# Designing a minibinder against DhaL

Target sequence: MGSAVPSTMGTLMASGLMSAGKALRGRETLDVRGQADFFQSFYEGVRALGKAEPGDKTFLDGLKPALDVIKEGLCSEQDTIPLAEAAAQAARQGYEGTLGMLAKHGRMAIRGEASRAYLDPGAAVAALLVRAWADQAAGG

Starting binder sequence: MLRFLARLLRIFRRLFRRALQEAREEQDPEVLEEVADWYAAFHAVTDGPDFDDDEEDEEAAVDAMFSYVEAEYNA

Here is the predicted structure of the unmutated complex.
């Protein structure tokens, strides 16, 4: 089932990118901190407009665990490559943890209680994005 | 400032492209469809002047992005 890309998902994307653009305005470099701020700001924009929270069985459930790992690793000055790898693992685990959740939004919510039997495809997007980020950091 | 944002969007575009490639390899139809929908949304929001070649094109794309969001939010 395709989504209404120009109406709903496009609006969420725009909110996330606008939030990230505002947060990073004036930056001169796009180092690890800047990339982390990008993901955090993008998360906040999507969360705010979509009115979703972790636990609702959405994209956020994949991204939030990675953001937590990144925040902790930056506070403890962890090296970039292991940090990005840990974030990718956390995002994957967040996606896998959507099994059993009751979907409250999107097309998965159409399934009602049956949604608990499926992994959330939106969380998979987040996990794949963080995995791509970690692979890029490692040179791959 | 605007060159920084263009670089940011190019990085994000690359991440989406790799995510789409990975989704094809996983062969889960619902994941593939979802990644494709997010990728299409990214392009719809950022589609416009080429970010890779011109700061004026980047500025127009950023303005279009903000205008799109403001129109949707205030409608």
């Amino acid at each position: 089932m395709g989504s209404a890309v120009p109406s709903t998902m496009g609006t969420l994307m725009a909110s996330g990118l606008m939030s990230a653009g505002k947060a990073l305005r004036g930056r001169e470099t796009l180092d690890v901190r800047g990339q982390a701020d990008f993901f955090q700001s993008f998360y906040e924009g999507v969360r705010a407009l979509g009115k979703a929270e972790p636990g609702d069985k959405t994209f956020l459930d994949g991204l939030k665990p990675a953001l937590d790992v990144i925040k902790e690793g930056l506070c403890s000055e962890q090296d970039t490559i292991p940090l990005a790898e840990a974030a990718a693992q956390a995002a994957r685990q967040g996606y896998e943890g959507t099994l059993g959740m009751l979907a409250k939004h999107g097309r998965m919510a159409i399934r009602g209680e049956a949604s608990r039997a499926y992994l959330d495809p939106g969380a998979a997007v987040a996990a794949l994005l963080v995995r791509a980020w970690a692979d890029q950091a490692a040179g791959g | 400032m605007l060159r920084f944002l263009a670089r940011l969007l190019r990085i994000f575009r690359r991440l989406f492209r790799r995510a789409l490639q990975e989704a094809r390899e996983e062969q889960d139809p619902e994941v593939l469809e979802e990644v494709a929908d997010w990728y299409a949304a990214f392009h719809a929001v950022t589609d416009g002047p080429d970010f890779d070649d011109d700061e004026e094109d980047e500025e127009a794309a950023v303005d279009a992005m903000f205008s799109y969001v403001e129109a949707e939010y205030n409608a």

The target is DhaL, the ADP-binding subunit of PEP-dependent dihydroxyacetone kinase from Christensenella sp., or possibly one domain of it. The site is mostly helical and nonpolar, and includes target residues Met9, Met13, Leu17, Phe38, Val125 and Leu129. The 75-residue binder lays three helices across it.

None of these binders has been made or tested, so all structures and effects on binding are computed. Each mutant is compared with the working design, the best so far.

## L5F/A23D/F66Y/V69T

Binder Leu5 rests on target Gly21, and binder Ala23 grazes target Leu128. The binder's Phe66 and Val69 both meet target Met18, with Val69 also reaching target Ala14. What happens when all four change?

Prediction: The modelled interface deteriorates, and the starting binder remains the working design. Phe5 and Asp23 contact the same partners, but Tyr66 and Thr69 have no stable contacts, and binder Glu26 loses its salt bridge to target Arg92. Lost packing around Met18 may contribute, though no mutation is isolated.

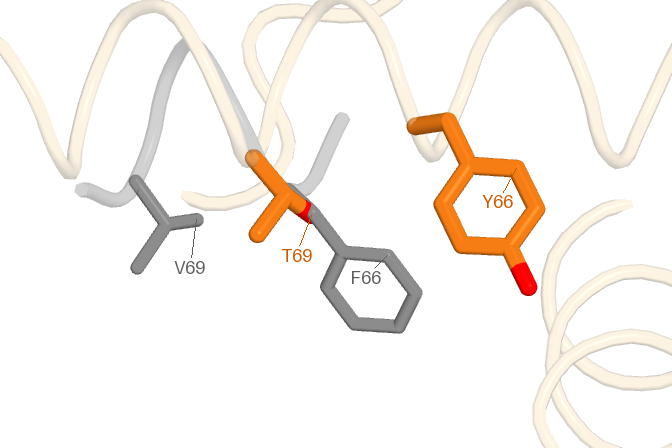
V69T and F66Y, with the old binder laid onto the new pose and no target residue near enough to draw; close-ups show old side chains gray, new ones orange and target residues blue. The close-ups each come from a single predicted structure, whose polar contacts are dashed; the discussion ignores those that don't recur across predictions.

## L8Y/V35W/D37T/F42I

Binder Leu8 sits among target Leu24, Leu30 and Phe38. On binder helix 2, Val35 touches the target's Val125, Asp37 its Met9, and Phe42 its Met13 and Leu17. How does the site respond to these new shapes?

Prediction: Predicted affinity falls sharply, and the mutant is discarded. No reliable binding arrangement emerges, so new contacts cannot be described. Tyrosine and tryptophan may crowd the interface, while isoleucine may leave a gap.

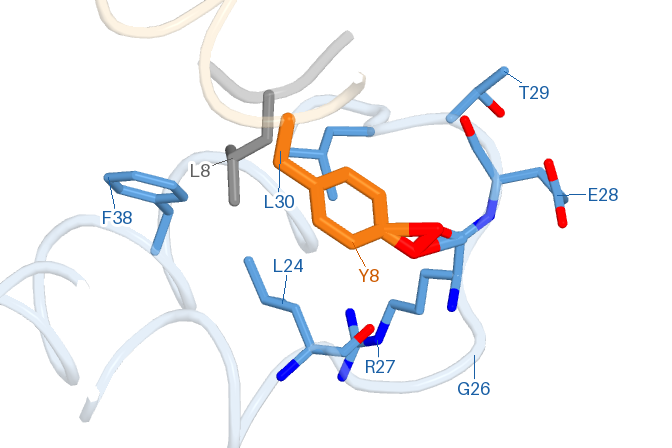
L8Y with target residues including Leu24, Leu30 and Phe38.

## V35L/F42K/E72A

Binder Val35 and Phe42 have the same nonpolar partners, while Glu72, on helix 3, brushes target Ser7 and Thr11. What does this combination do?

Prediction: It is expected to reduce affinity greatly and is dropped. Again, the binder's placement is uncertain. A charged lysine facing target Met13 and Leu17 is a plausible cause, but both severe losses alter positions 35 and 42 together, so their effects cannot be separated.

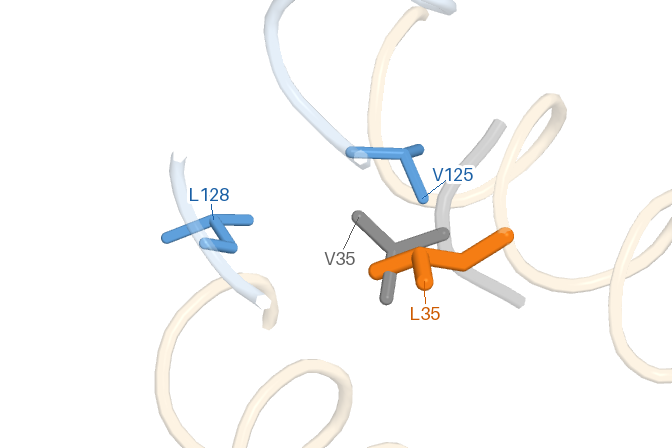
V35L with target Val125 and Leu128.

## E25R/E72Y/Y73L/A75Q

Binder Glu25 and Ala75 have no lasting target contacts. Binder Glu72 lightly touches target Ser7 and Thr11, and binder Tyr73 lies against target Leu49. How do changes mostly near the C-terminus fare?

Prediction: The modelled interface improves, and this becomes the working design. Tyr72 settles against target Thr11, Leu73 only skims Leu49, Gln75 grazes target Pro6, and Arg25 has no steady partner. The broad tyrosine ring may cover this edge better than glutamate, although the gain belongs to the whole set.

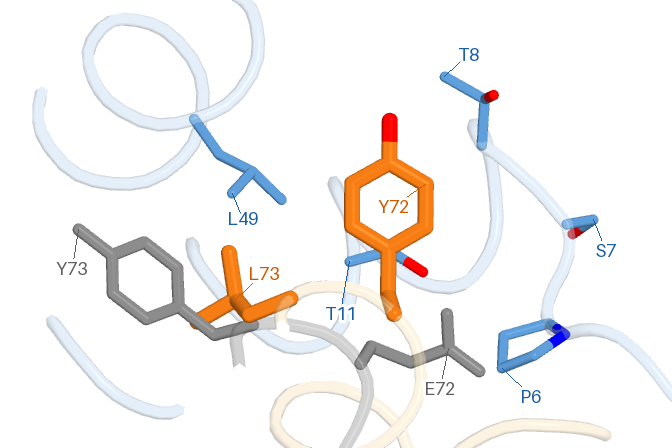
E72Y and Y73L with target Pro6, Ser7, Thr8, Thr11 and Leu49.

## A19L

Binder Ala19, on helix 1, faces target Leu128. What follows from a larger nonpolar side chain here?

Prediction: Leucine is predicted to weaken binding, so alanine stays. Leu19 still meets Leu128, and the binder's N-terminal end gains contacts, but binder Leu9, Phe16 and Glu22 lose theirs with target Leu17, Leu129 and Leu128, respectively. The extra bulk probably shifts the helix.

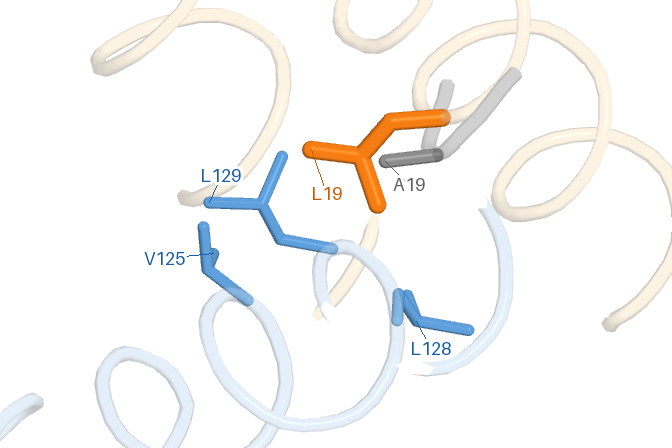
A19L with target Val125, Leu128 and Leu129.

## I11F

Binder Ile11, also on helix 1, contacts only target Leu30. What difference does an aromatic ring make?

Prediction: Predicted affinity rises, and I11F joins the working design. Phe11 keeps Leu30 and reaches target Gln35, Phe38 and Trp133, while binder Arg7 gains a hydrogen bond to the backbone of target Glu28. The ring likely fills an aromatic-lined space that isoleucine cannot span.

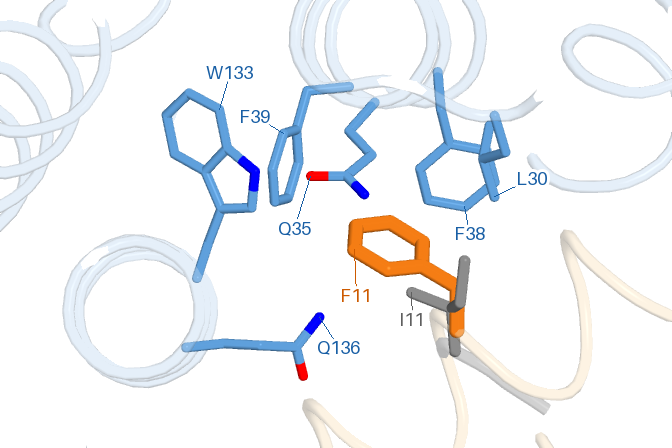
I11F with target residues including Leu30, Gln35, Phe38 and Trp133.

## E58H/Q75M

Binder Glu58 hydrogen-bonds to the backbone of target Gly26, and binder Gln75 now rests against target Pro6. Does replacing them matter?

Prediction: Expected affinity is about the same, and neither mutation is kept. His58 loses the hydrogen bond, while Met75 preserves the Pro6 contact. Elsewhere the binder gives up some packing with target Leu17 and gains some nearby, so the changes may cancel.

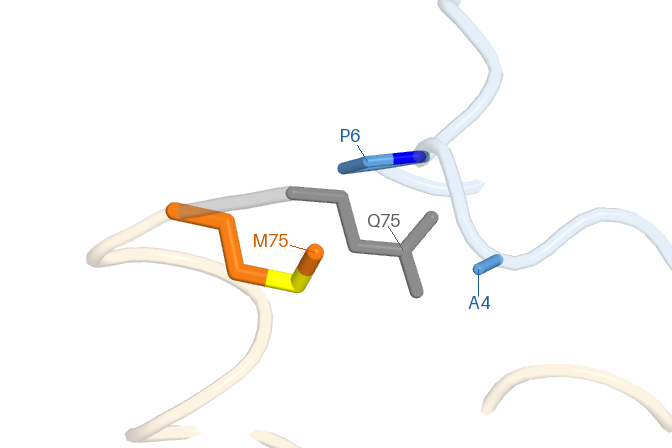
Q75M with target Ala4 and Pro6, the old binder laid onto the new pose.

## M1H/F4I/V69S

Binder Met1 has no consistent partner at this stage. Binder Phe4 lies against target Leu24, Arg27, Thr29 and Leu30, and binder Val69 against target Ala14 and Met18. What is the effect of changing both ends?

Prediction: The trio is expected to enhance affinity and is carried forward. Ile4 retains the ring's partners, His1 brushes target Arg25 and Gly26, and Ser69 touches Ala14 and Met18 only lightly. Binder Arg7 loses its hydrogen bond. These contacts do not explain the gain.

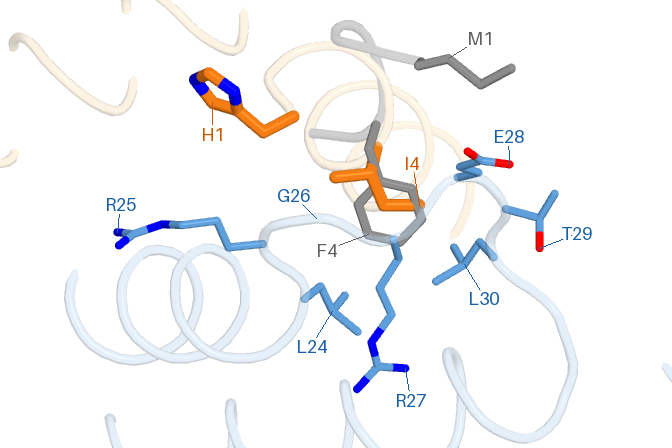
F4I and M1H with the target stretch from Leu24 to Leu30.

## L8I/F16L/W38H/M65F

Binder Leu8 meets the target's Ala20, Leu24 and Phe38, and Phe16 its Met13 and Leu129. Binder Trp38 spans the target's Met9, Met13, Phe42, Phe59 and Val125, while Met65 covers its Leu17 and Met18. What comes of redistributing this bulk?

Prediction: The modelled interface holds roughly steady, and the working design stands. Ile8 keeps its partners, Leu16 loses Met13, His38 loses both target phenylalanines, and Phe65 adds target Ala14. Binder Arg7 and Tyr68 gain hydrogen bonds to the target backbone, perhaps offsetting the lost packing.

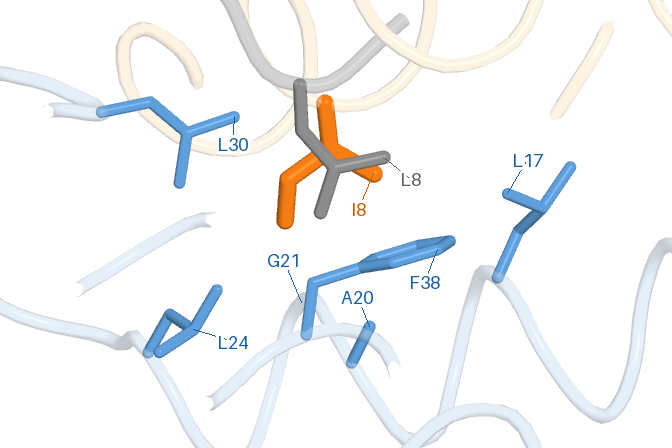
L8I with target residues including Ala20, Leu24 and Phe38.

## F16Y

Binder Phe16 sits against target Met13 and Leu129. What does one added hydroxyl do?

Prediction: The modelled interface deteriorates, so phenylalanine is retained. Tyr16 has the same partners, and the contacts alone do not account for the loss. Burying a polar hydroxyl among nonpolar side chains may be costly, which would also fit leucine being tolerated in the previous mutant.

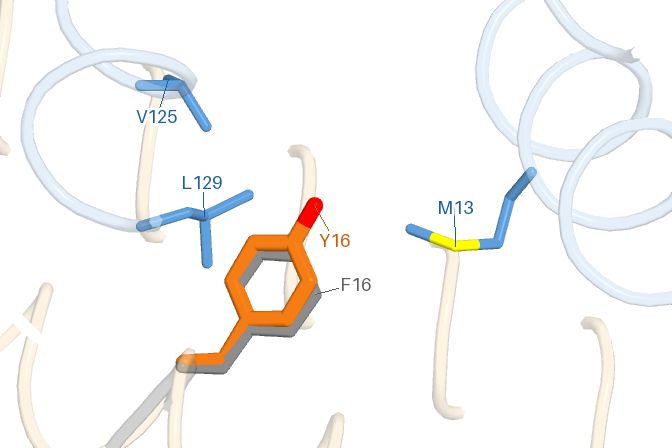
F16Y with target Met13, Val125 and Leu129.

## E22M

Binder Glu22, late in helix 1, leans on target Leu128. How does an uncharged chain compare?

Prediction: Predicted affinity hardly moves, and Glu22 stays. Met22 also reaches target Arg131 and Ala132, while binder Arg18 loses contact with target Gln136. Extra nonpolar contact seems to offer little at this position.

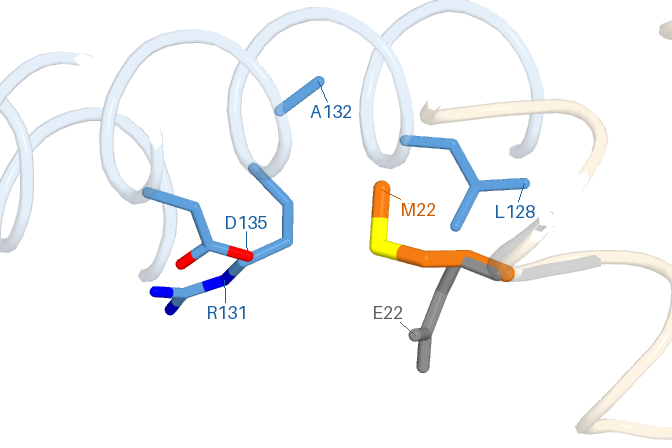
E22M with target Leu128, Arg131, Ala132 and Asp135.

## E34P/V45L/Y68L

On binder helix 2, Glu34 contacts the target's Pro121, Gly122 and Val125, and Val45 its Gly10, Met13 and Ala14. Binder Tyr68 covers target Gly10 and Thr11 and hydrogen-bonds to the backbone of target Ser7. How do proline and two leucines fare?

Prediction: The set is predicted to weaken binding and is left behind. Pro34 keeps only Pro121, Leu45 loses Gly10, and Leu68 has no stable target contact. Proline may distort the helix, and leucine cannot supply tyrosine's hydrogen bond, but any of the three could be responsible.

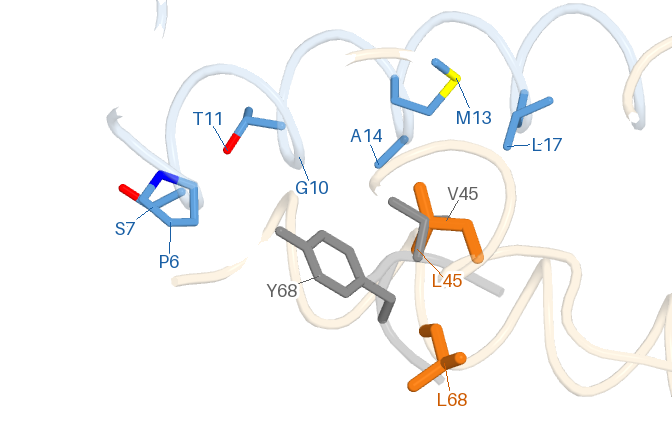
V45L and Y68L with target residues including Ser7, Gly10, Thr11, Met13 and Ala14.

## F11M/R14V/V31I/L73A

Binder Phe11 touches target Leu30, Gln35, Phe38 and Trp133. Binder Arg14 grazes target Gln136, binder Val31 meets target Ala124, and binder Leu73 currently lacks a steady partner. What results from replacing all four?

Prediction: Little change in affinity is expected, and the mutant is not adopted. Met11 keeps only Gln35 and Phe38, while the other three positions contact the target much as before. Flexible methionine may partly stand in for the ring, or the other mutations may compensate.

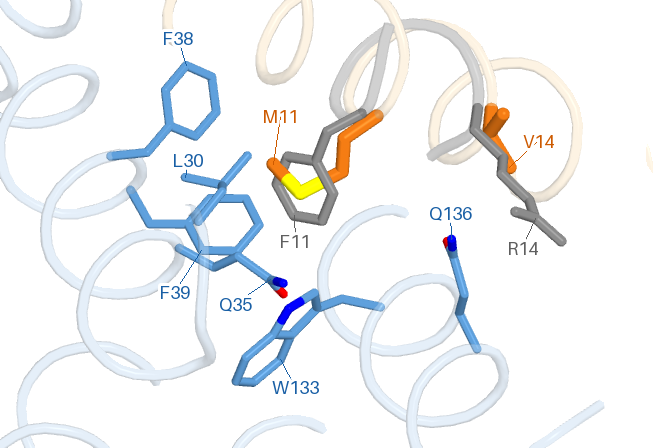
F11M and R14V with target residues including Gln35, Phe38, Trp133 and Gln136.

## E22R/A44E

Binder Glu22 rests on target Leu128, while Ala44, on binder helix 2, has no lasting target contact. What happens when one charge is reversed and another added?

Prediction: Predicted affinity rises, and both mutations enter the working design. Arg22 keeps Leu128 and forms a salt bridge with target Asp135, despite also lying against the like-charged target Arg131. Glu44 hydrogen-bonds to target Ser7, including its backbone. Binder Glu30 loses a salt bridge to target Arg111, but the new polar pairings probably outweigh this; their separate shares are unknown.

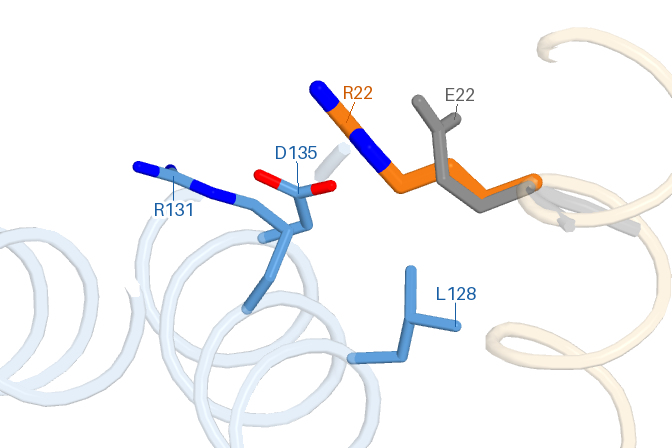
E22R with target Leu128, Arg131 and Asp135.

## L2R/E34A

Binder Leu2 has no steady target partner, and binder Glu34 lies along target Pro121, Gly122 and Val125. What is the effect of arginine and alanine here?

Prediction: The modelled interface is essentially unchanged, and the working design is retained. Arg2 finds no stable contact, and Ala34 keeps only Pro121. Glutamate's wider reach appears dispensable, suggesting that the E34P/V45L/Y68L loss arose from proline itself or from the leucines.

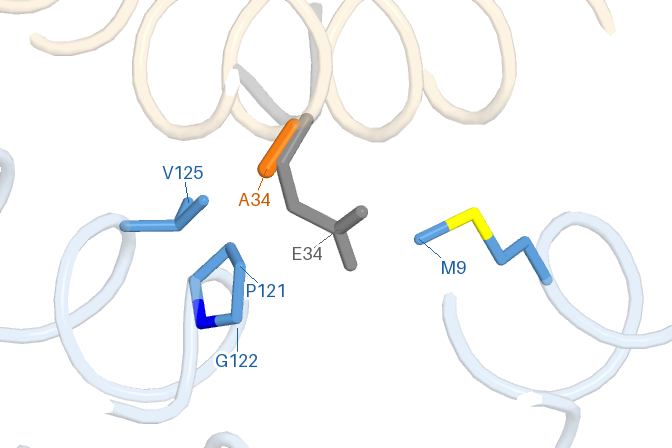
E34A with target Met9, Pro121, Gly122 and Val125.

## E30A

Binder Glu30, early in helix 2, now contacts target Pro121. Does shortening it matter?

Prediction: Predicted affinity stays level, and the mutation is not kept. Ala30 only brushes Pro121. With the Arg111 salt bridge already gone, glutamate probably contributes little.

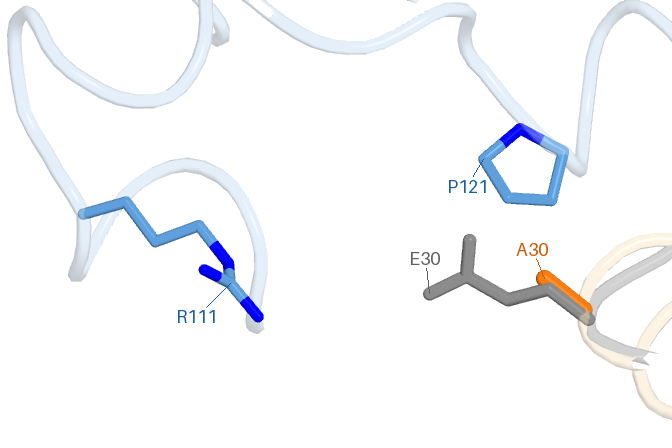
E30A with target Arg111 and Pro121.

## The final design

The best design overall is the one obtained with E22R/A44E, which also carries E25R/E72Y/Y73L/A75Q, I11F and M1H/F4I/V69S. Its interface is modelled with confidence, and it is predicted to bind far better than the starting binder.

Final sequence: HLRILARLLRFFRRLFRRALQRARREQDPEVLEEVADWYAAFHEVTDGPDFDDDEEDEEAAVDAMFSYSEAYLNQ

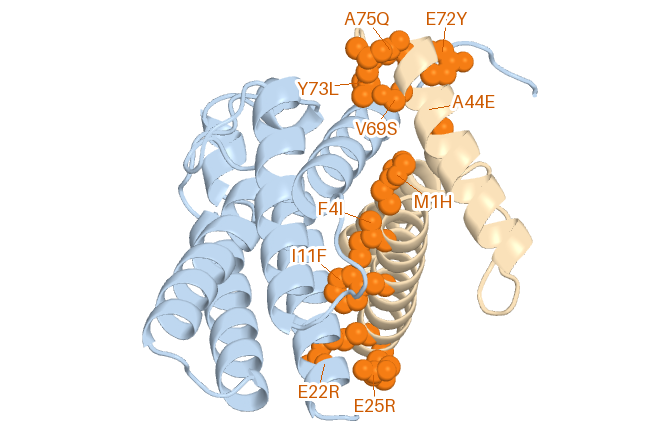
The whole final complex, with the target pale blue, the binder pale orange and side chains that differ from the start as orange spheres.

## What this target wants

The predictions favor a nonpolar core. On binder helix 1, Ile4, Leu8, Phe12, Leu15 and Phe16 cover the target's hydrophobic face. Phenylalanine at binder position 11, beside target Phe38 and Trp133, is the only improvement traced to a single mutation. On helix 2, binder Val35, Trp38, Phe42 and Val45 cover the region around target Met13 and Val125, although histidine at 38 is tolerated in one combination.

Around that core, the predictions favor binder Arg22 near target Asp135 together with binder Glu44 near target Ser7. Binder Tyr68 and Tyr72 end up covering target Pro6, with Tyr68 also hydrogen-bonding to the backbone of target Thr11. Binder positions 2, 30 and 34 appear more forgiving.

The results argue for keeping binder position 19 small and position 16 free of a hydroxyl. With less certainty, because these mutations come in groups, they also argue against proline in helix 2, giving up Tyr68, and replacing Val35 and Phe42 together.